Biochemist: A histidine sits on a helix of our target, with acidic residues on one side and a pair of leucines on the other. What does a nanobody need to fit such a site? The target is a STAS/SEC14 domain-containing protein from Clostridia.

Its sequence is: MERYEVGLKKKSFSLSYNGGEIWCEHLDSLYDKKELLKEKFHQDLLNIGRPSTSSFLAVVLDESDVDLEILELIVEGFVGLKKQIRKVVFVGLTAKMKNYIKKRKTSTLFAMTCIDDLEKAKEWLITK

The starting nanobody is: EVQLVESGGRLVRTGGSLRLSCAASGRSFSIVYAGWFRQAPGKEREVVAAILSRTGIAWHADFVKGRFTISRDNAKNTVYLQMNSLKPEDTAVYYCAALATDPNGYASAYWGQGTQVTVSS

The predicted pose of the binder on its target:
């Protein structure tokens, strides 16, 4: 099995975490397969947009080669969901990509941050 | 509730062109995101192209890049797929899907019934 096939098989899902509900968007472990990452996100966006899906999102990007085009696609997808999205945390971005998020978060209606420890990221999502 | 209706699918020869349309209708909705998906017999449904309605940012799968173009007309709540240089492997049922928001800002996903595209040798 090619390493990126593990990433393709990971499902994105809602989970309960310390009294809150979080959507875990798994876009990790896709390595240099940027078009597969975008394809997976486009498919998942339909699920993220459902009324029953959590307003708190962890976007897991560890071991995926993420560029500005990919980040803007993800952010603009969430911007289009308007009031449904309240908080987004990105996990596994490079320093350059974290700097992009730091600048971009001033222009969204939802809170955004980068936290590399997934458990700490989940804590941030459910913290008031 | 939103209804999506695809049109334009038919039989064409290799190298031919088609334009698919997806019209959205319903009460009090806004399209946020729309895409074209396809499913060939014995295969899983796959995304072909997508567009974010607010910005017009479009994405096309590698297997159609340079041949297919997604576009939208927000005033008509319609999304298009221009398909050029068609190949037999493009034969599939093509589905339109969209995320649409109600006046309260809640989104739901909607799918069309599908339109058959058949590309002959």
């Amino acid at each position: 099995m090619e390493r990126y096939e593990v990433g393709l098989k990971k499902k994105s899902f809602s989970l309960s975490y310390n009294g809150g509900e979080i959507w875990c968007e798994h876009l990790d472990s896709l390595y240099d397969k940027k078009e597969l990452l975008k394809e997976k996100f486009h498919q998942d966006l339909l699920n993220i947009g459902r009324p029953s899906t959590s307003s708190f999102l962890a976007v897991v990007l560890d071991e995926s080669d993420v560029d500005l085009e990919i980040l803007e696609l993800i952010v603009e997808g969430f911007v289009g969901l308007k009031k449904q999205i309240r908080k987004v945390v990105f996990v596994g971005l490079t320093a350059k990509m974290k700097n992009y998020i730091k600048k971009r978060k001033t222009s969204t209606l939802f809170a955004m941050t980068c936290i590399d420890d997934l458990e700490k990221a989940k804590e941030w999502l459910i913290t008031k | 509730e939103v209804q999506l209706v695809e049109s334009g699918g038919r039989l064409v020869r290799t190298g031919g062109s088609l334009r698919l349309s997806c019209a959205a209708s319903g009460r009090s909705f806004s399209i946020v995101y729309a895409g074209w998906f396809r499913q060939a017999p014995g295969k899983e449904r796959e995304v072909v192209a997508a567009i974010l309605s607010r910005t017009g940012i479009a994405w096309h799968a590698d297997f159609v890049k340079g041949r297919f173009t997604i576009s939208r007309d927000n005033a008509k709540n319609t999304v298009y797929l221009q398909m050029n240089s068609l190949k037999p492997e493009d034969t599939a049922v093509y589905y339109c899907a969209a995320l649409a928001t109600d006046p309260n800002g809640y989104a739901s996903a909607y799918w069309g019934q599908g339109t058959q595209v058949t590309v002959s040798s």

Structural biologist: Every structure and binding outcome here comes from prediction, and none from measurement. Numbering runs sequentially along each chain, without an antibody scheme. Each round makes its replacements in the nanobody that is the running best.

Biochemist: What does lysine in place of Arg54, in CDR2, do?

Structural biologist: It is predicted to be damaging. Arg54 forms a salt bridge with target Glu76, despite lying near the target's positive Arg104. Lysine keeps the charge but holds no steady contact, although binder Phe37 now meets target Gln43. Arginine's longer reach and broad guanidinium group probably suit Glu76 better.

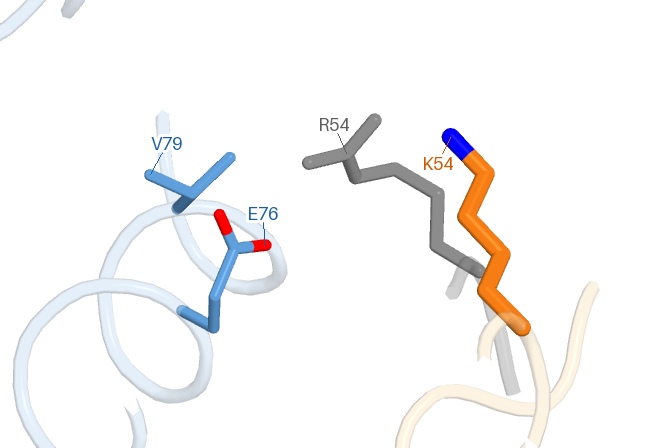
Lysine (orange) in place of Arg54 (gray), with target Glu76 and Val79 in blue. Here and below, any dashes link polar atoms that lie close in one sampled model; a bond that most other predictions lack is treated as absent in the text.

Biochemist: And histidine in place of Leu99 with lysine in place of Gly105, both in CDR3?

Structural biologist: The pair is predicted to be damaging. Leu99 rests against target Leu45, Leu46 and Gly49. Histidine touches both leucines, hydrogen-bonds to their backbone and reaches target Leu81. Gly105 grazes target Leu81 and Gln84, while lysine finds no lasting partner. A polar ring may be costly among leucines even with new hydrogen bonds, but either replacement could be responsible.

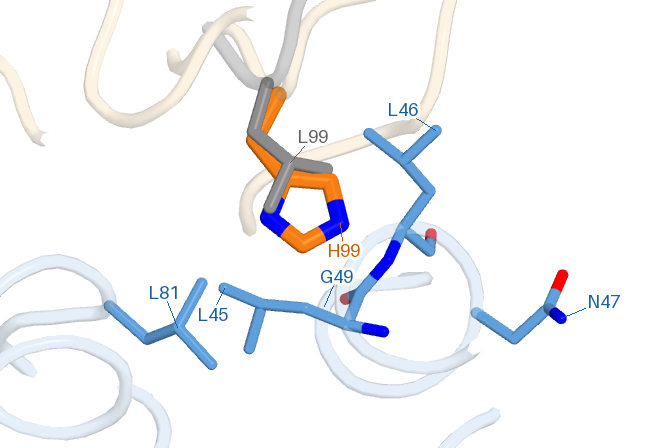
Histidine in place of Leu99, beside target Leu45, Leu46, Gly49 and Leu81.

Biochemist: What about lysine in place of Arg54 plus arginine in place of Gly105?

Structural biologist: That is predicted to be severely damaging. The nanobody cannot be placed reliably, so its new contacts are unknown. The setback exceeds that of Lys54 alone, suggesting that position 105 needs glycine's small size or flexibility.

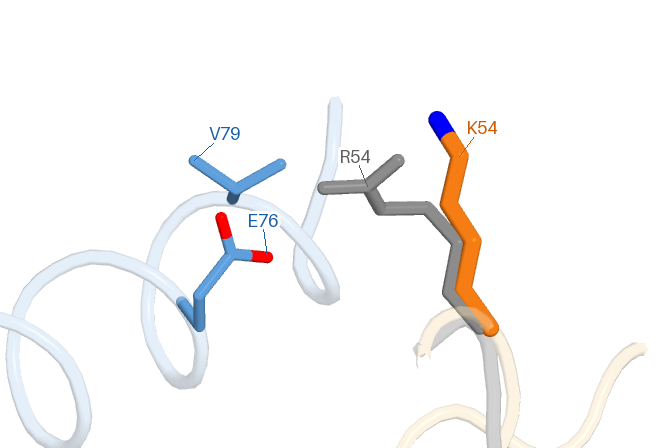
Lysine in place of Arg54, overlaid on the earlier pose near target Glu76 and Val79.

Biochemist: Suppose lysine in place of Arg54 comes with proline in place of Tyr33, in CDR1?

Structural biologist: This too is predicted to be severely damaging, with no dependable binding arrangement. Tyr33 hydrogen-bonds to the side chain and backbone of target His42 and lies against His42, Leu45 and Leu46. Proline has neither an aromatic ring nor a hydroxyl, which plausibly compounds the loss of Arg54.

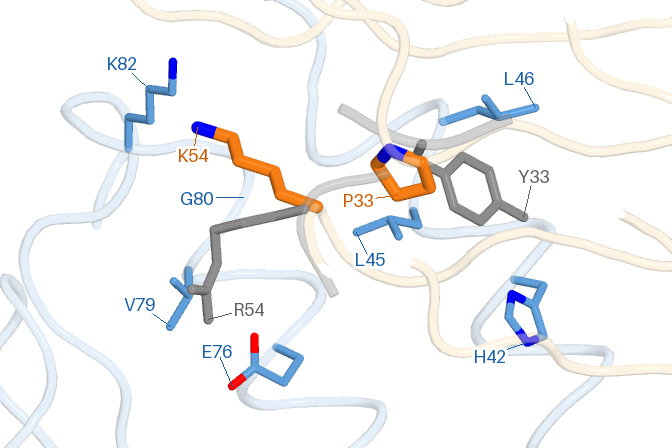
Proline in place of Tyr33 and lysine in place of Arg54, overlaid on the earlier pose with target His42, Leu45, Leu46 and Glu76.

Biochemist: How about tryptophan in place of Tyr33 and histidine in place of Ala50?

Structural biologist: Together they are predicted to be highly damaging. Tyr33 and CDR2's Ala50 both touch target His42. Enlarging both may crowd it, though the modelled complex is too uncertain to show that.

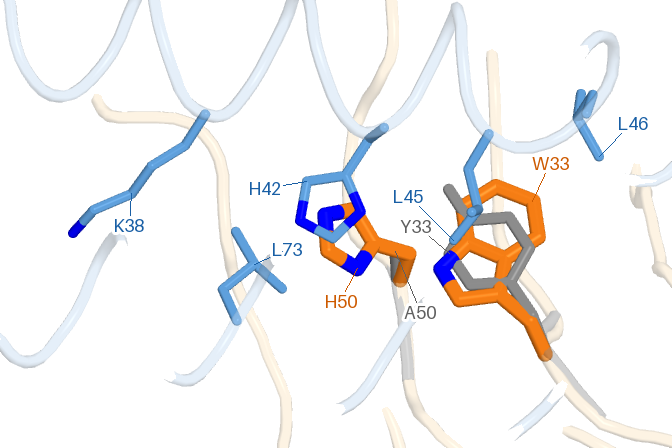
Tryptophan in place of Tyr33 and histidine in place of Ala50, overlaid on the earlier pose around target His42, Leu45 and Leu46.

Biochemist: And serine in place of Ala50 with histidine in place of Ala107?

Structural biologist: This round is predicted to be damaging. Ala50 adjoins target His42, while Ala107 in CDR3 touches target Gly49 and makes a backbone hydrogen bond to Gln84. Small nonpolar side chains may fit these spots best, but the variant's placement is unreliable and the two effects cannot be separated.

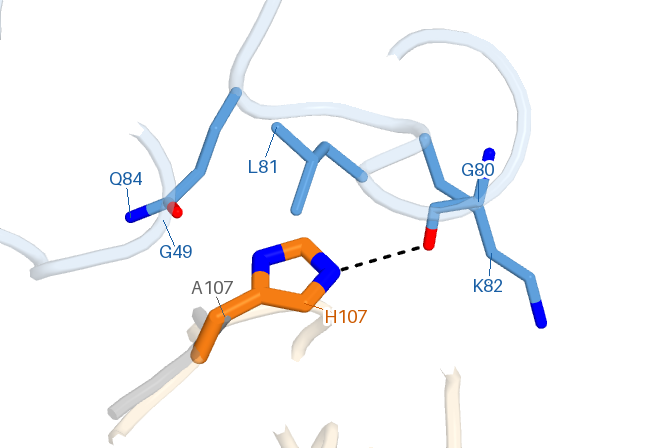
Histidine in place of Ala107, near target Gly49, Leu81 and Gln84.

Biochemist: What happens with glutamine in place of Arg54 and arginine in place of Gly105?

Structural biologist: They are predicted to be severely damaging, leaving no trustworthy contacts to read. Neutral glutamine cannot form the salt bridge to target Glu76, and arginine again brings bulk where glycine only skims the target. Both may contribute.

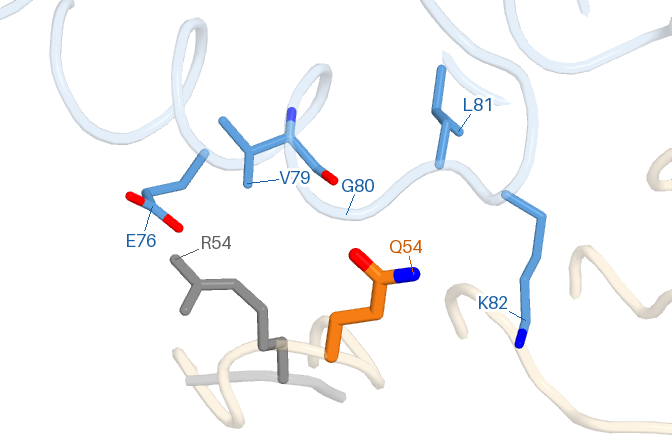
Glutamine in place of Arg54, with target Glu76, Val79 and Gly80.

Biochemist: What about phenylalanine in place of Leu52, in CDR2?

Structural biologist: It is predicted to be strongly advantageous. Leucine leans only on target Glu76, whereas phenylalanine reaches Leu45, Leu73, Glu76 and Gly77. The ring appears to fill a largely nonpolar space between two helices. Binder Tyr33 loses its bond to the His42 backbone, but the framework gains contacts: Phe37 with target Gln43, Val47 with His42, and a backbone hydrogen bond from binder Arg45 to Gln43. This succeeds the starting design as the running best.

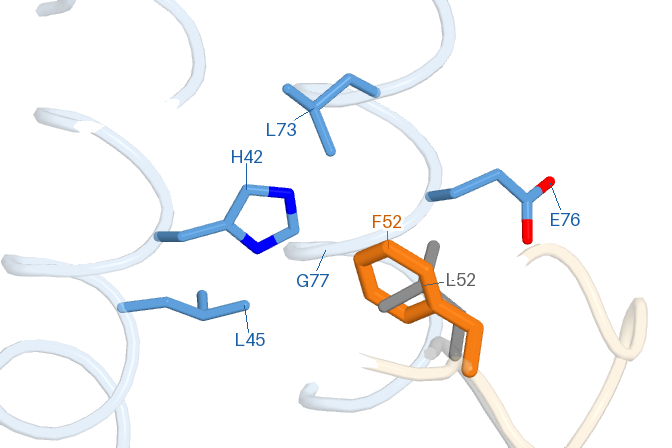
Phenylalanine in place of Leu52, among target Leu45, Leu73, Glu76 and Gly77.

Biochemist: From there, serine in place of Val32 and serine in place of Phe52?

Structural biologist: The combination is predicted to be highly damaging, and no convincing complex emerges. Val32 in CDR1 only brushes target Gly80, while Phe52 spans both helices. Losing the ring is the likelier cause, although this round does not isolate it.

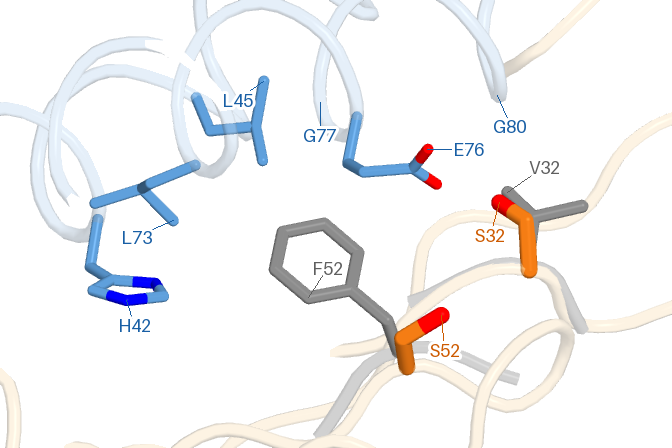
Serines in place of Val32 and Phe52, overlaid on the earlier pose by target Leu45, Leu73, Glu76, Gly77 and Gly80.

Biochemist: How does tryptophan in place of Tyr33 fare alone?

Structural biologist: It is predicted to be damaging. Like tyrosine, it hydrogen-bonds to target His42 and touches His42, Leu45 and Leu46. The losses lie elsewhere: binder Arg45 and Val47 give up backbone hydrogen bonds to target Gln43, and binder Tyr106 leaves target Lys83. The larger ring may nudge the whole nanobody out of position.

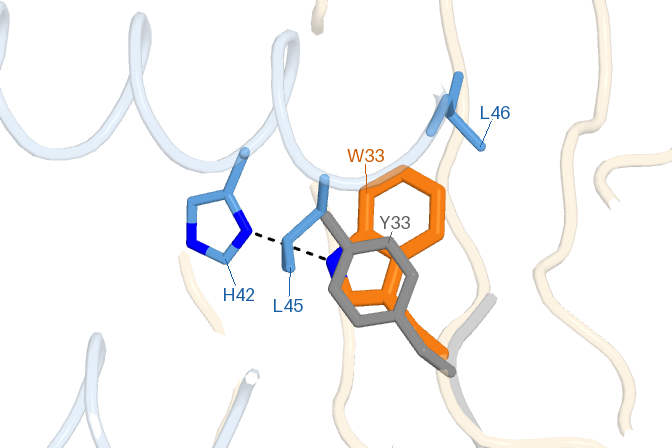
Tryptophan in place of Tyr33, against target His42, Leu45 and Leu46.

Biochemist: In CDR3, what of methionine in place of Ser108 and tryptophan in place of Ala109?

Structural biologist: These are predicted to be severely damaging. Ser108 skims target Gly49 and Pro51, and methionine settles against Pro51. Tryptophan keeps alanine's contact with target Leu46, adds Leu45 and hydrogen-bonds to its backbone. However, binder Tyr33, Phe37 and Leu99 lose contact with target Leu46, Gln43 and Leu45, respectively. The added bulk seems to displace existing packing.

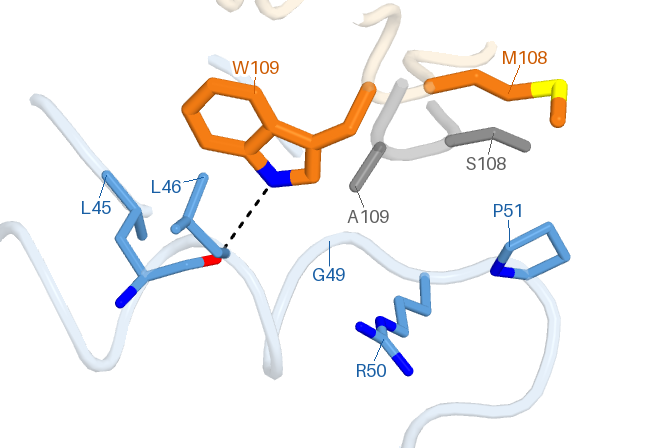
Methionine in place of Ser108 and tryptophan in place of Ala109, near target Leu45, Leu46 and Pro51.

Biochemist: And glycine in place of Trp59, in CDR2?

Structural biologist: That replacement is predicted to be highly damaging, with the nanobody's position left uncertain. Trp59 hydrogen-bonds to target Glu35 and covers Lys38, Glu39 and His42. Its broad ring can lie along the carbon portions of charged side chains while donating a hydrogen bond, and glycine presumably forfeits both roles.

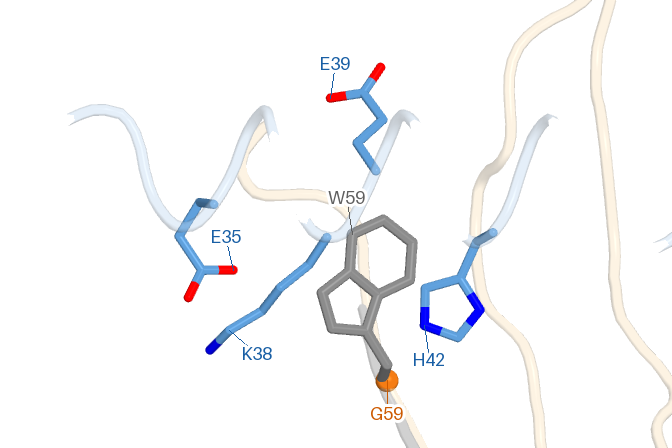
Glycine in place of Trp59, overlaid on the earlier pose with target Glu35, Lys38, Glu39 and His42.

Biochemist: What does tryptophan in place of Ala97 do?

Structural biologist: It is predicted to be severely damaging. Ala97, at the base of CDR3, touches target Leu46, which binder Tyr33, Phe37 and Trp111 also surround. There is probably no room for a large ring, though no reliable structure confirms a clash.

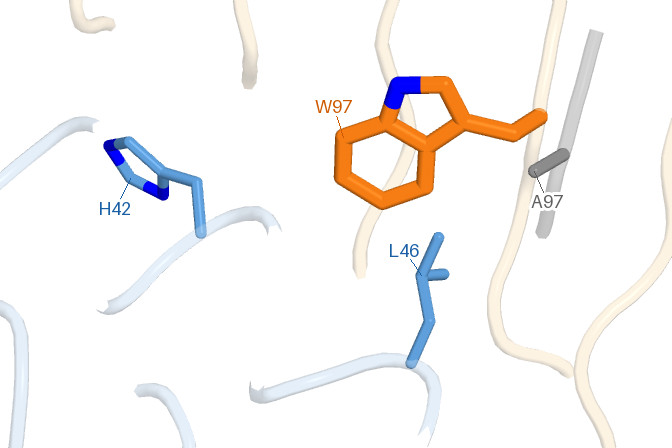
Tryptophan in place of Ala97, beside target His42 and Leu46.

Biochemist: How about arginine in place of Ile57 with proline in place of Ala109?

Structural biologist: This pair is predicted to be advantageous, and both enter the running best. Ile57 in CDR2 has no persistent contact by now, and arginine only grazes target Glu72 and Glu76. Proline retains alanine's contact with target Leu46 and adds Arg50. It may also stiffen CDR3, while arginine might offer weak electrostatic attraction. This round alone cannot divide the credit.

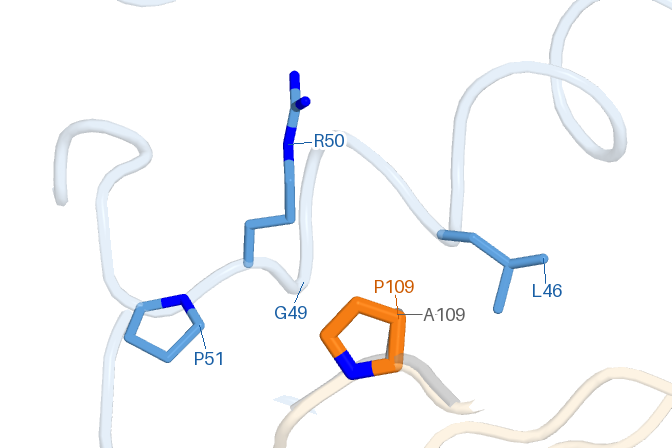
Proline in place of Ala109, with target Leu46, Gly49, Arg50 and Pro51.

Biochemist: Then what about glycine in place of Arg57?

Structural biologist: It is predicted to be tolerated, with essentially no change, so the running best keeps arginine. The faint contacts with target Glu72 and Glu76 vanish at no apparent cost, which points to Pro109 as the source of the previous gain.

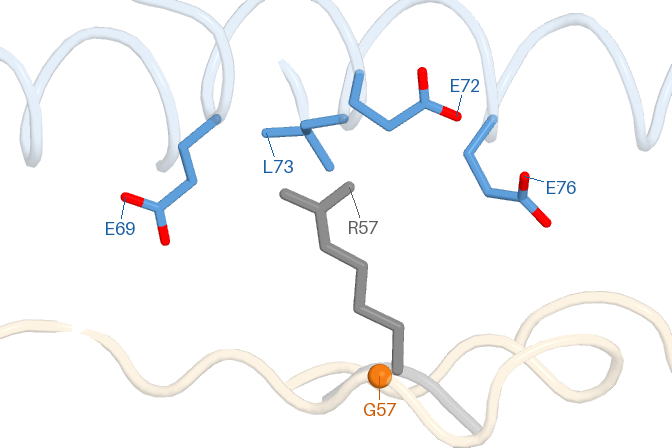
Glycine in place of Arg57, near target Glu72 and Glu76.

Biochemist: And leucine in place of Phe52 with alanine in place of Pro109?

Structural biologist: Reverting both is predicted to be highly damaging. Leucine loses target Leu45 and scarcely reaches Leu73, Glu76 and Gly77. Alanine keeps target Leu46 but loses Arg50, and binder Val47 drops its backbone bond to Gln43. Binder Tyr33 regains its bond to the His42 backbone and Ala97 its contact with Leu46, evidently without compensating.

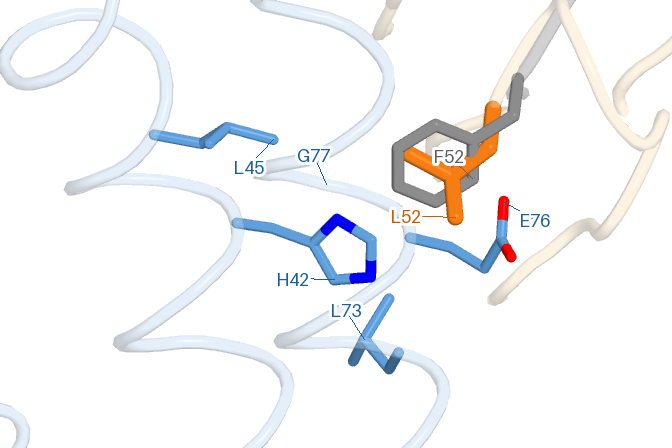
Leucine in place of Phe52, among target Leu45, Leu73, Glu76 and Gly77.

Biochemist: What of isoleucine in place of Tyr106, in CDR3?

Structural biologist: It is predicted to be tolerated, a neutral change that is not carried forward. Tyrosine lies against target Lys83, and isoleucine touches Pro51 and Gln84 as well. The wider contact brings no evident benefit, for reasons the contacts leave unclear.

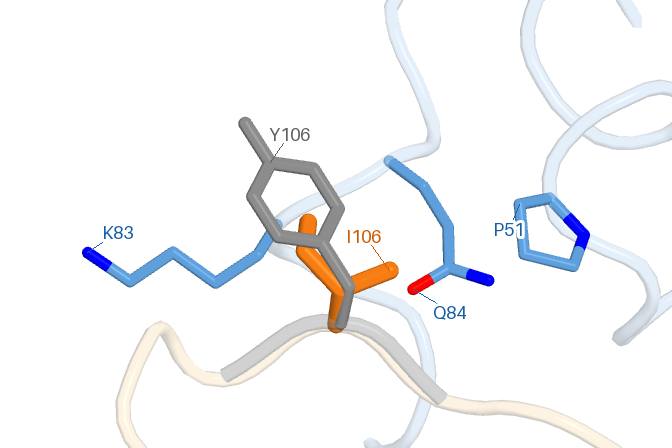
Isoleucine in place of Tyr106, with target Pro51, Lys83 and Gln84.

Biochemist: Which design comes out best overall?

Structural biologist: The one with phenylalanine in place of Leu52, arginine in place of Ile57 and proline in place of Ala109. Together these are predicted to be strongly advantageous over the start, and the interface is modelled with confidence.

Its sequence is: EVQLVESGGRLVRTGGSLRLSCAASGRSFSIVYAGWFRQAPGKEREVVAAIFSRTGRAWHADFVKGRFTISRDNAKNTVYLQMNSLKPEDTAVYYCAALATDPNGYASPYWGQGTQVTVSS

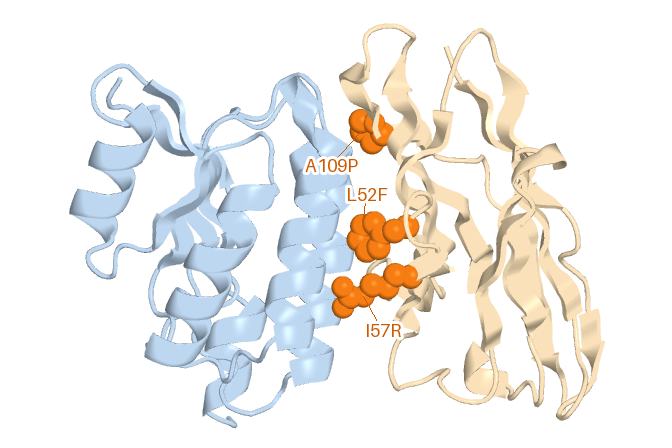
The final complex, with the target pale blue, the nanobody pale orange, and its Phe52, Arg57 and Pro109 side chains as orange spheres.

Biochemist: So what does this target want from a binder?

Structural biologist: The predictions favor a close fit around target His42, Leu45 and Leu46. On the binder, that means tyrosine at 33 and tryptophan at 59 flanking the histidine, phenylalanine at 52 between the helices, and arginine at 54 pairing with target Glu76. Paired replacements suggest, less firmly, proline at 109, leucine at 99 and small residues at 50, 105 and 107. The framework participates too: its Phe37 and Trp111 meet target Leu46, Arg45 and Val47 make backbone bonds to target Gln43, and Lys65 pairs with target Glu35. Binder positions 57 and 106 appear more permissive.

The predictions disfavor stripping away the aromatic rings at 33, 52 and 59, treating lysine as equivalent to Arg54, or forcing tryptophan into 33, 97 and probably 109. Extra size seems to help where there is space to fill and the neighboring contacts largely survive.